How can a small protein cover a surface where aromatic and other nonpolar side chains lie among acidic and basic ones? Burying nonpolar groups is generally favorable, while taking charges out of water has a cost. This is the problem posed by a mostly helical site on an ECF-subfamily RNA polymerase sigma-70 factor from Ornithinimicrobium cerasi.

Target sequence: MALRLAGSESPAMSGTDLRDATWFDGFFAQHATAIHRYFVRRANHSDVEDLSAEVFATAWRRRDKVPEGFELPWLYKTASFVLANHRRKPTLTLIADYGTGEEGARTSRSVDPAELVMADDEVRRAMSKLSARDRTVLMLHAWEGLDGEGLAHALGLTRGGAAAALSRARARLRNAWDDDH

Starting minibinder, 63 residues: MSEKEKARARYEILAEGIILVDNLEMIKALEKKGLPPEVAEQLRRRVREDYREKVREIRRRAQ

Folding the sequences together gives this model.
Amino acid sequence: MALRLAGSESPAMSGTDLRDATWFDGFFAQHATAIHRYFVRRANHSDVEDLSAEVFATAWRRRDKVPEGFELPWLYKTASFVLANHRRKPTLTLIADYGTGEEGARTSRSVDPAELVMADDEVRRAMSKLSARDRTVLMLHAWEGLDGEGLAHALGLTRGGAAAALSRARARLRNAWDDDH
Amino acid sequence: MSEKEKARARYEILAEGIILVDNLEMIKALEKKGLPPEVAEQLRRRVREDYREKVREIRRRAQ
Repeated sequence: MALRLAGSESPAMSGTDLRDATWFDGFFAQHATAIHRYFVRRANHSDVEDLSAEVFATAWRRRDKVPEGFELPWLYKTASFVLANHRRKPTLTLIADYGTGEEGARTSRSVDPAELVMADDEVRRAMSKLSARDRTVLMLHAWEGLDGEGLAHALGLTRGGAAAALSRARARLRNAWDDDH
Repeated sequence: MSEKEKARARYEILAEGIILVDNLEMIKALEKKGLPPEVAEQLRRRVREDYREKVREIRRRAQ
């Protein structure tokens, strides 16, 4: 058998080479919401973005292994492993997991929503007037359509507690927009 | 346009802003987990442009 170095050209490059930054930004844009929603329903709010990022970091590292046409099932399976690993940690988490109280006042040393929303000053202003908890409650309701028992489960609250949290968040959003007149 | 439609549009725009911030926080975490900086920066441009387009559409509908 002849050894052909010219035939060693890899025209069918590995999925890693073909799955570059452009592939990843489309992949993330298409699936990030579903994975975020997965963790919102199953983990503390303060962990959701980090757990979601672990899933996508895994997808980036293993991008040649993500099956074409089965990306979302693969992501959900990956998310289930990430969640299981997260749960092996001690169950005691910060009391201020929704950003209320003084530990919530330490705020995230991560992204401040008001500082990062640069394209729309009206949105930035409204978001800066809401607590992290209010923003989470509104997102769950507006984004996933959760209410009642579903919202209670997502927040780790009683049904009545979730209803009160939603009512307060809505009232604060209305006041933050200042558009009653 | 009714006050009800204006209020709905503002609610939708806020929801899109929350999604953008969540995505930007995920991208920051991705960088800490080894996503190359140039990949992360391209991803930021994508999520910001997606946000701007969604807001433009919501405002167009509300006019």

All structures and binding outcomes here are computed estimates, and none has been checked by experiment. Each round makes one mutation in the running best, initially the starting binder.

Problem: How does K to H at position 33 affect recognition of the target?

Solution: Predicted recognition suffers greatly, and the mutation is dropped. K33, in binder helix 1, lies against target D50, A53, E54 and A57, forming salt bridges with the acids. The variant cannot be placed reliably. Histidine, shorter and mostly neutral, probably suits this acidic patch poorly.

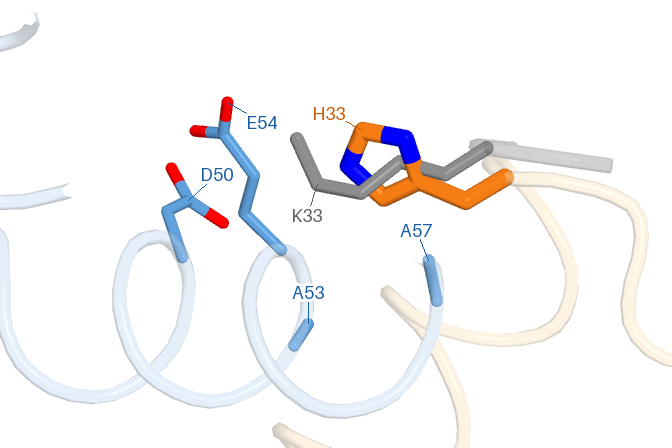
K to H at position 33, with the old side chain gray, the new one orange, and target D50, A53, E54 and A57 blue. In every panel, a dashed line is a polar contact in that particular model; a bond that most other predictions lack is treated as absent in the text.

Problem: With Q to F at position 42, would binding suffer?

Solution: Yes, predicted binding suffers badly, so Q42 stays. From binder helix 2, it touches target A21 and D25 and hydrogen-bonds to T22 and D25. Phenylalanine cannot make those bonds, which may help explain why no dependable binding arrangement emerges.

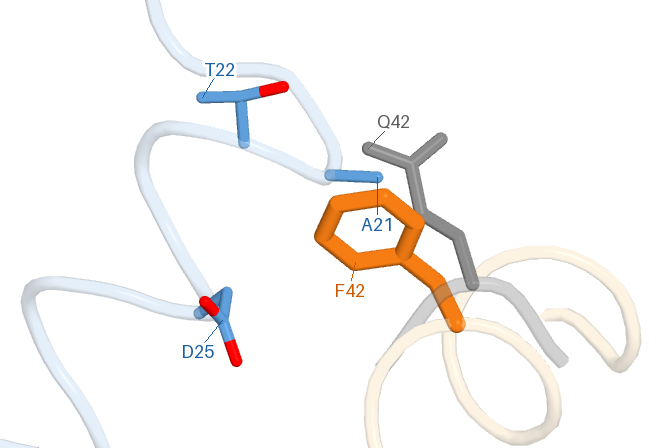
Q to F at position 42, beside target A21, T22 and D25.

Problem: How would Q to Y at position 42 change the interaction?

Solution: It is predicted to weaken it sharply, and the running best stands. The binder's placement is again uncertain. Adding a hydroxyl brings no rescue, suggesting that a rigid ring fits poorly near target T22 and D25.

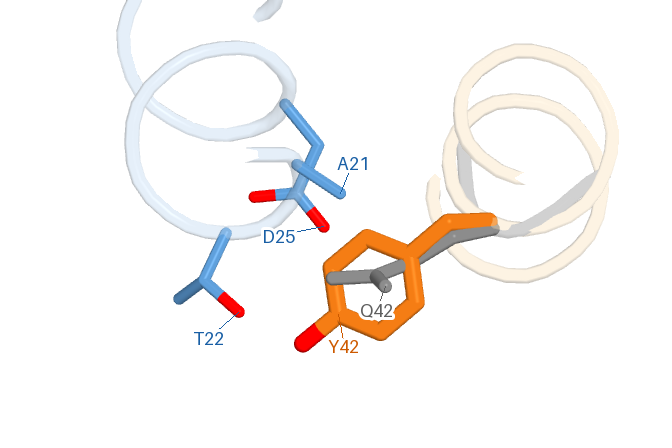
Q to Y at position 42, overlaid on the earlier pose, with target A21, T22 and D25.

Problem: What is the binding outcome of P to L at position 36?

Solution: A large predicted reduction, so proline remains. P36 sits in the loop between the binder's helices and rests on target W60. The leucine variant finds no convincing placement. Proline restricts the backbone and may hold this turn in shape.

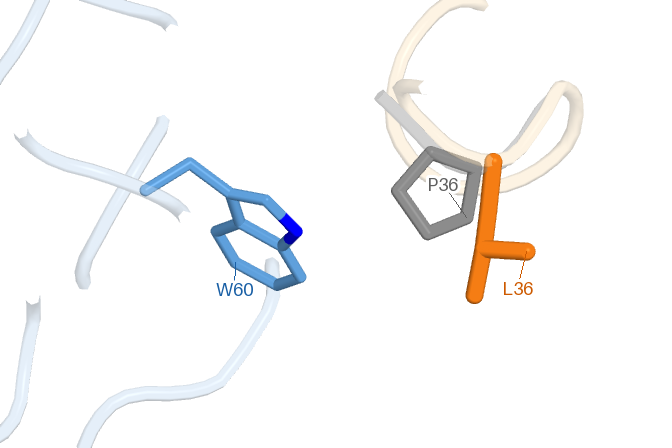
P to L at position 36, overlaid on the earlier pose, with target W60.

Problem: Would A to L at position 7 make binding worse or better?

Solution: Neither, by prediction, and alanine stays. A7, early in binder helix 1, has no lasting target contact. Leucine only grazes target R174, apparently adding too little to matter.

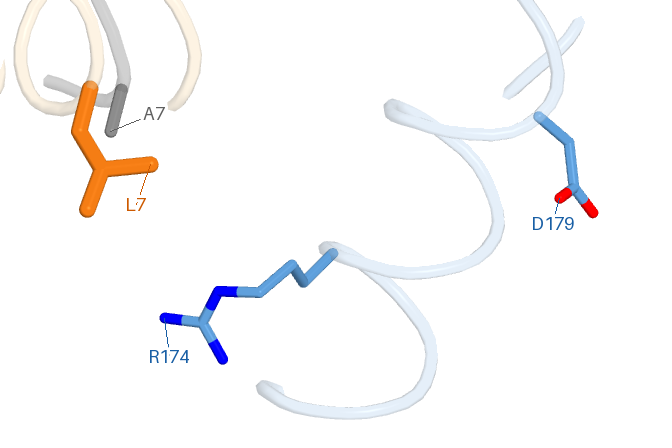
A to L at position 7, near target R174 and D179.

Problem: Is the variant with Y to L at position 11 likely to gain or lose affinity?

Solution: It is predicted to gain affinity and becomes the running best. Y11, in binder helix 1, presses against target L138, A142 and L173, whereas leucine just brushes L173. Reduced contact does not explain the gain, though a smaller, wholly nonpolar side chain may settle more easily here.

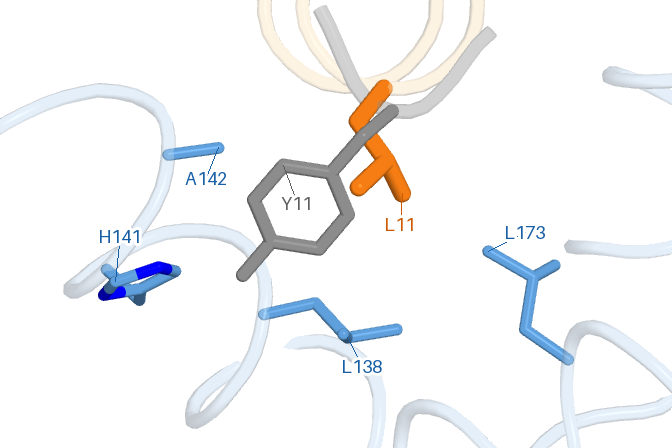
Y to L at position 11, with target L138, H141, A142 and L173.

Problem: What does L to K at position 43 do to recognition?

Solution: Modelled recognition suffers severely, so leucine is retained. L43, in binder helix 2, sits against target F24, D25 and F28. With lysine, no reliable complex emerges. Burying a charge beside aromatic rings probably costs more than target D25 can repay.

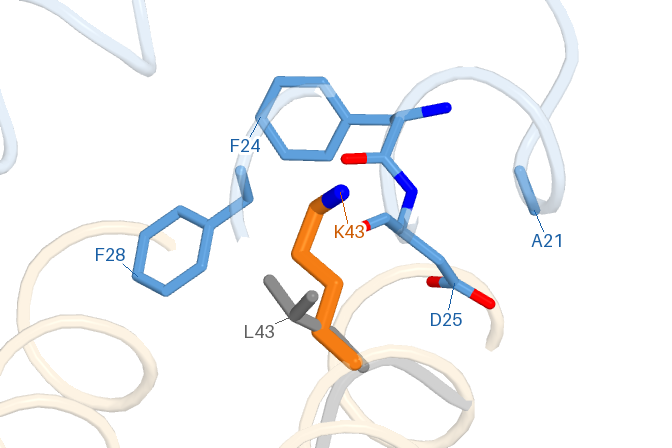
L to K at position 43, overlaid on the earlier pose, with target A21, F24, D25 and F28.

Problem: Would binding suffer after Q to N at position 42?

Solution: Yes, predicted binding suffers, and glutamine stays. Asparagine keeps the amide but only skims target A21 and D25, without the hydrogen bonds to T22 and D25. The binder shifts, and its I18 loses contact with target M127. The shorter side chain seems to lack the necessary reach.

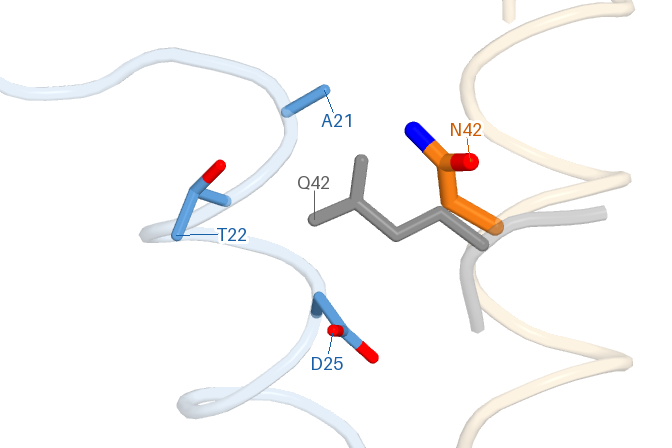
Q to N at position 42, beside target A21, T22 and D25.

Problem: How would D to N at position 22 change the interaction?

Solution: It is predicted to strengthen it, and N22 joins L11 in the running best. D22, in binder helix 1, hydrogen-bonds to target H36 but lies near the negative target E49. Asparagine still touches H36, without that bond, so relief of repulsion is the likely benefit. Binder L11 and I18 also gain packing against target L173 and R135, respectively.

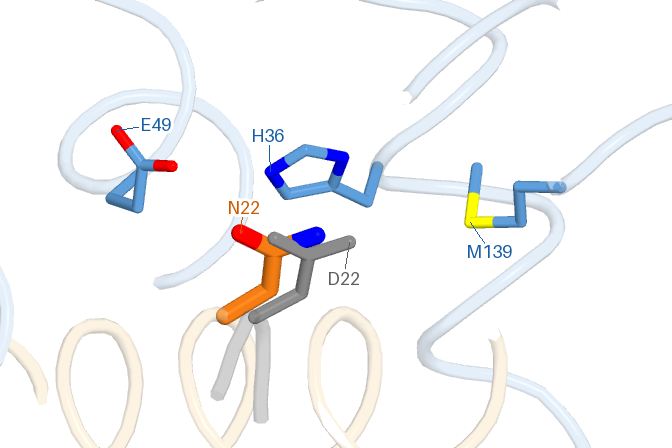
D to N at position 22, with target H36, E49 and M139.

Problem: What is the outcome of Q to R at position 42?

Solution: No meaningful shift in predicted binding, so Q42 remains. Arginine preserves the contact with target A21 and the hydrogen bond to T22, and forms a salt bridge with D25. Elsewhere, contacts are gained at target F28 and A29 and lost at V111 and L116. Taken together, the variants suggest that this position needs length, flexibility and polarity.

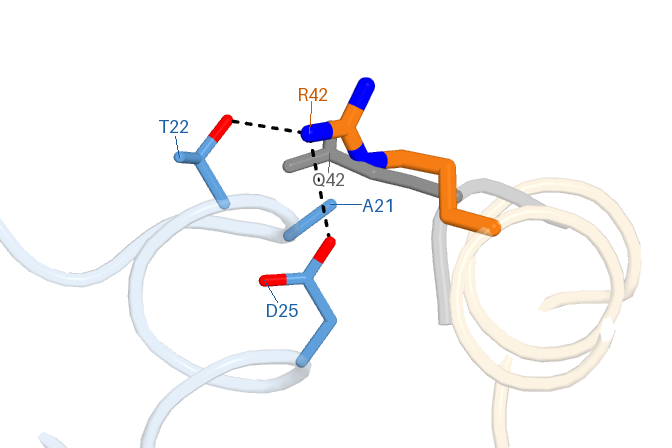
Q to R at position 42, beside target A21, T22 and D25.

Problem: Hypothetically, would R to E at position 10 make binding worse or better?

Solution: Neither is predicted, and arginine stays. Both side chains reach target W177 from binder helix 1. Glutamate adds a hydrogen bond to it but approaches the like charge of target D178. These effects, with mixed changes elsewhere, may cancel.

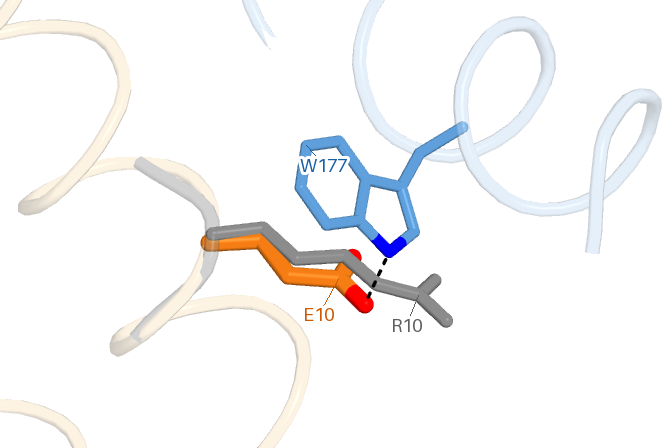
R to E at position 10, with target W177.

Problem: Is K to R at position 33 likely to raise or lower affinity?

Solution: Likely neither; computed affinity holds, and lysine is kept. Arginine contacts target E54 and A57 without lysine's salt bridges to D50 and E54. Given the histidine result, a long, positive side chain may matter more than those exact pairings.

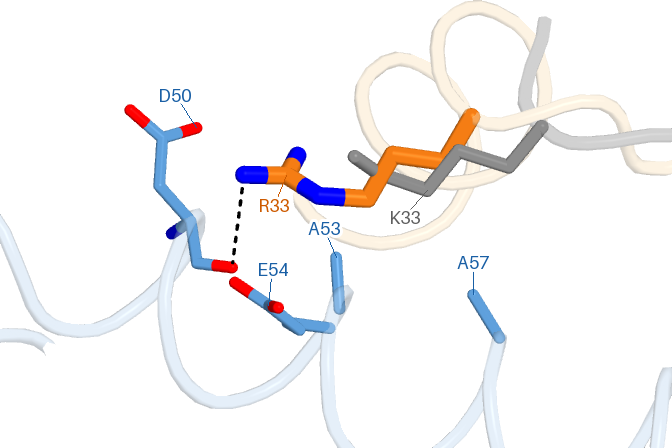
K to R at position 33, with target D50, A53, E54 and A57.

Problem: How does K to L at position 54 affect recognition?

Solution: Predicted recognition suffers, and the mutation is discarded. K54, in binder helix 2, lightly touches target W143, while leucine has no consistent contact. Binder E16 also loses its packing on target W143, and binder I18 on target R135. Lysine may therefore support the interface indirectly.

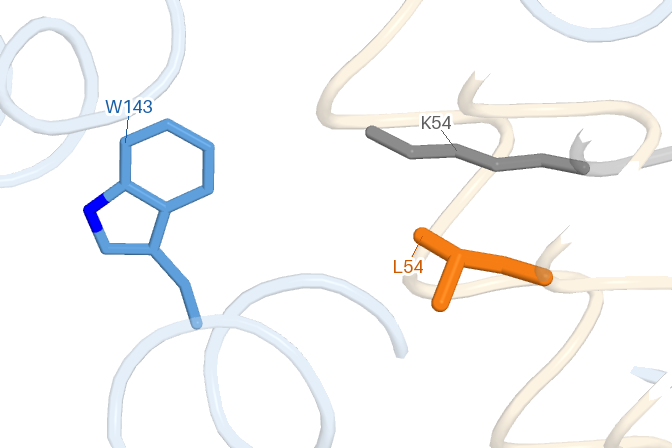
K to L at position 54, near target W143.

Problem: With E to Y at position 25, would binding suffer?

Solution: No, it is expected to hold steady, and the running best is unchanged. E25, in binder helix 1, lies against target E49, S110 and V111. Tyrosine keeps only E49, suggesting that the contacts with the target's loop are replaceable or contribute little.

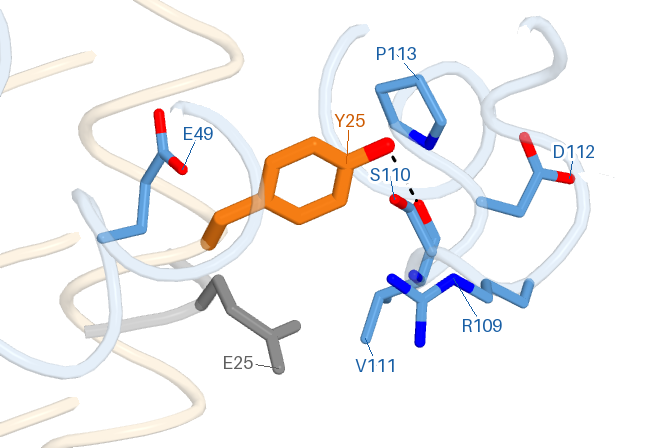
E to Y at position 25, with target E49 and R109 through P113.

Problem: How would A to I at position 15 change the interaction?

Solution: It is predicted to make little difference, so alanine remains. A15, in binder helix 1, grazes target M139, A142 and W143. Isoleucine sits more firmly on A142 and W143, and salt bridges appear elsewhere. However, binder L11 and E16 lose packing on target L173 and W143, respectively, possibly offsetting the gains.

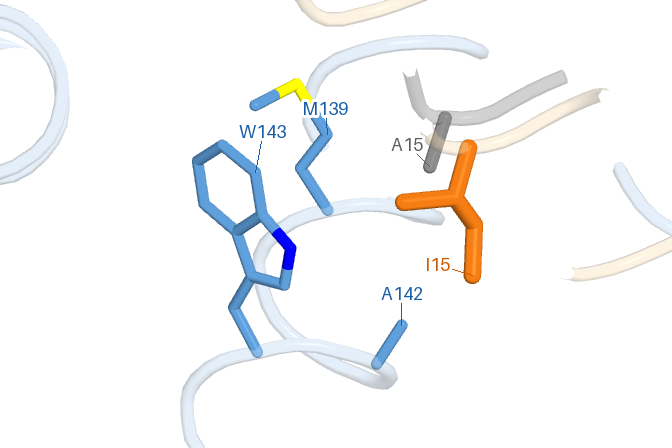
A to I at position 15, with target M139, A142 and W143.

The overall best design carries Y to L at position 11 and D to N at position 22. It is predicted to bind far better than the start, with a confidently modelled interface.

Final sequence: MSEKEKARARLEILAEGIILVNNLEMIKALEKKGLPPEVAEQLRRRVREDYREKVREIRRRAQ

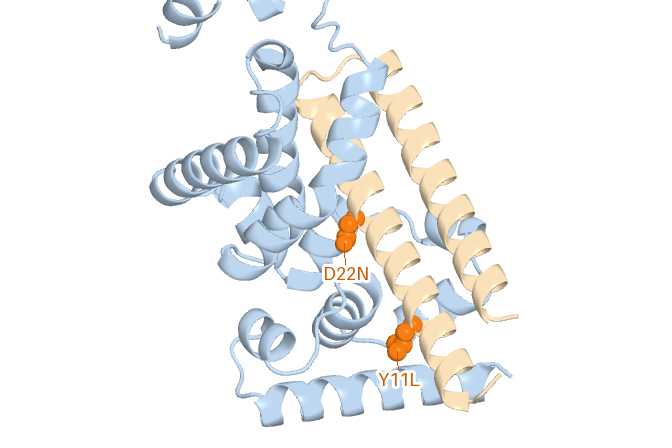
The final complex, with the target pale blue, the binder pale orange, and the mutated binder side chains L11 and N22 as orange spheres.

The predictions favor a nonpolar core, with binder M26, L30, L43 and V47 around target F28, and binder L35, P36 and V39 against target W60. Of these, only P36 and L43 are probed, and both appear worth preserving. Near target L173, binder position 11 favors leucine over tyrosine.

Near the target's acids, the predictions favor a neutral amide at binder position 22, a long positive side chain at 33, and a long, flexible hydrogen-bond donor at 42. They also prefer lysine to leucine at 54, while the mutations at 7, 10, 15 and 25 bring no clear benefit. They argue against rings or a shortened amide at 42, histidine at 33, leucine at 36, a positive charge at 43, and an acid at 22 facing target E49.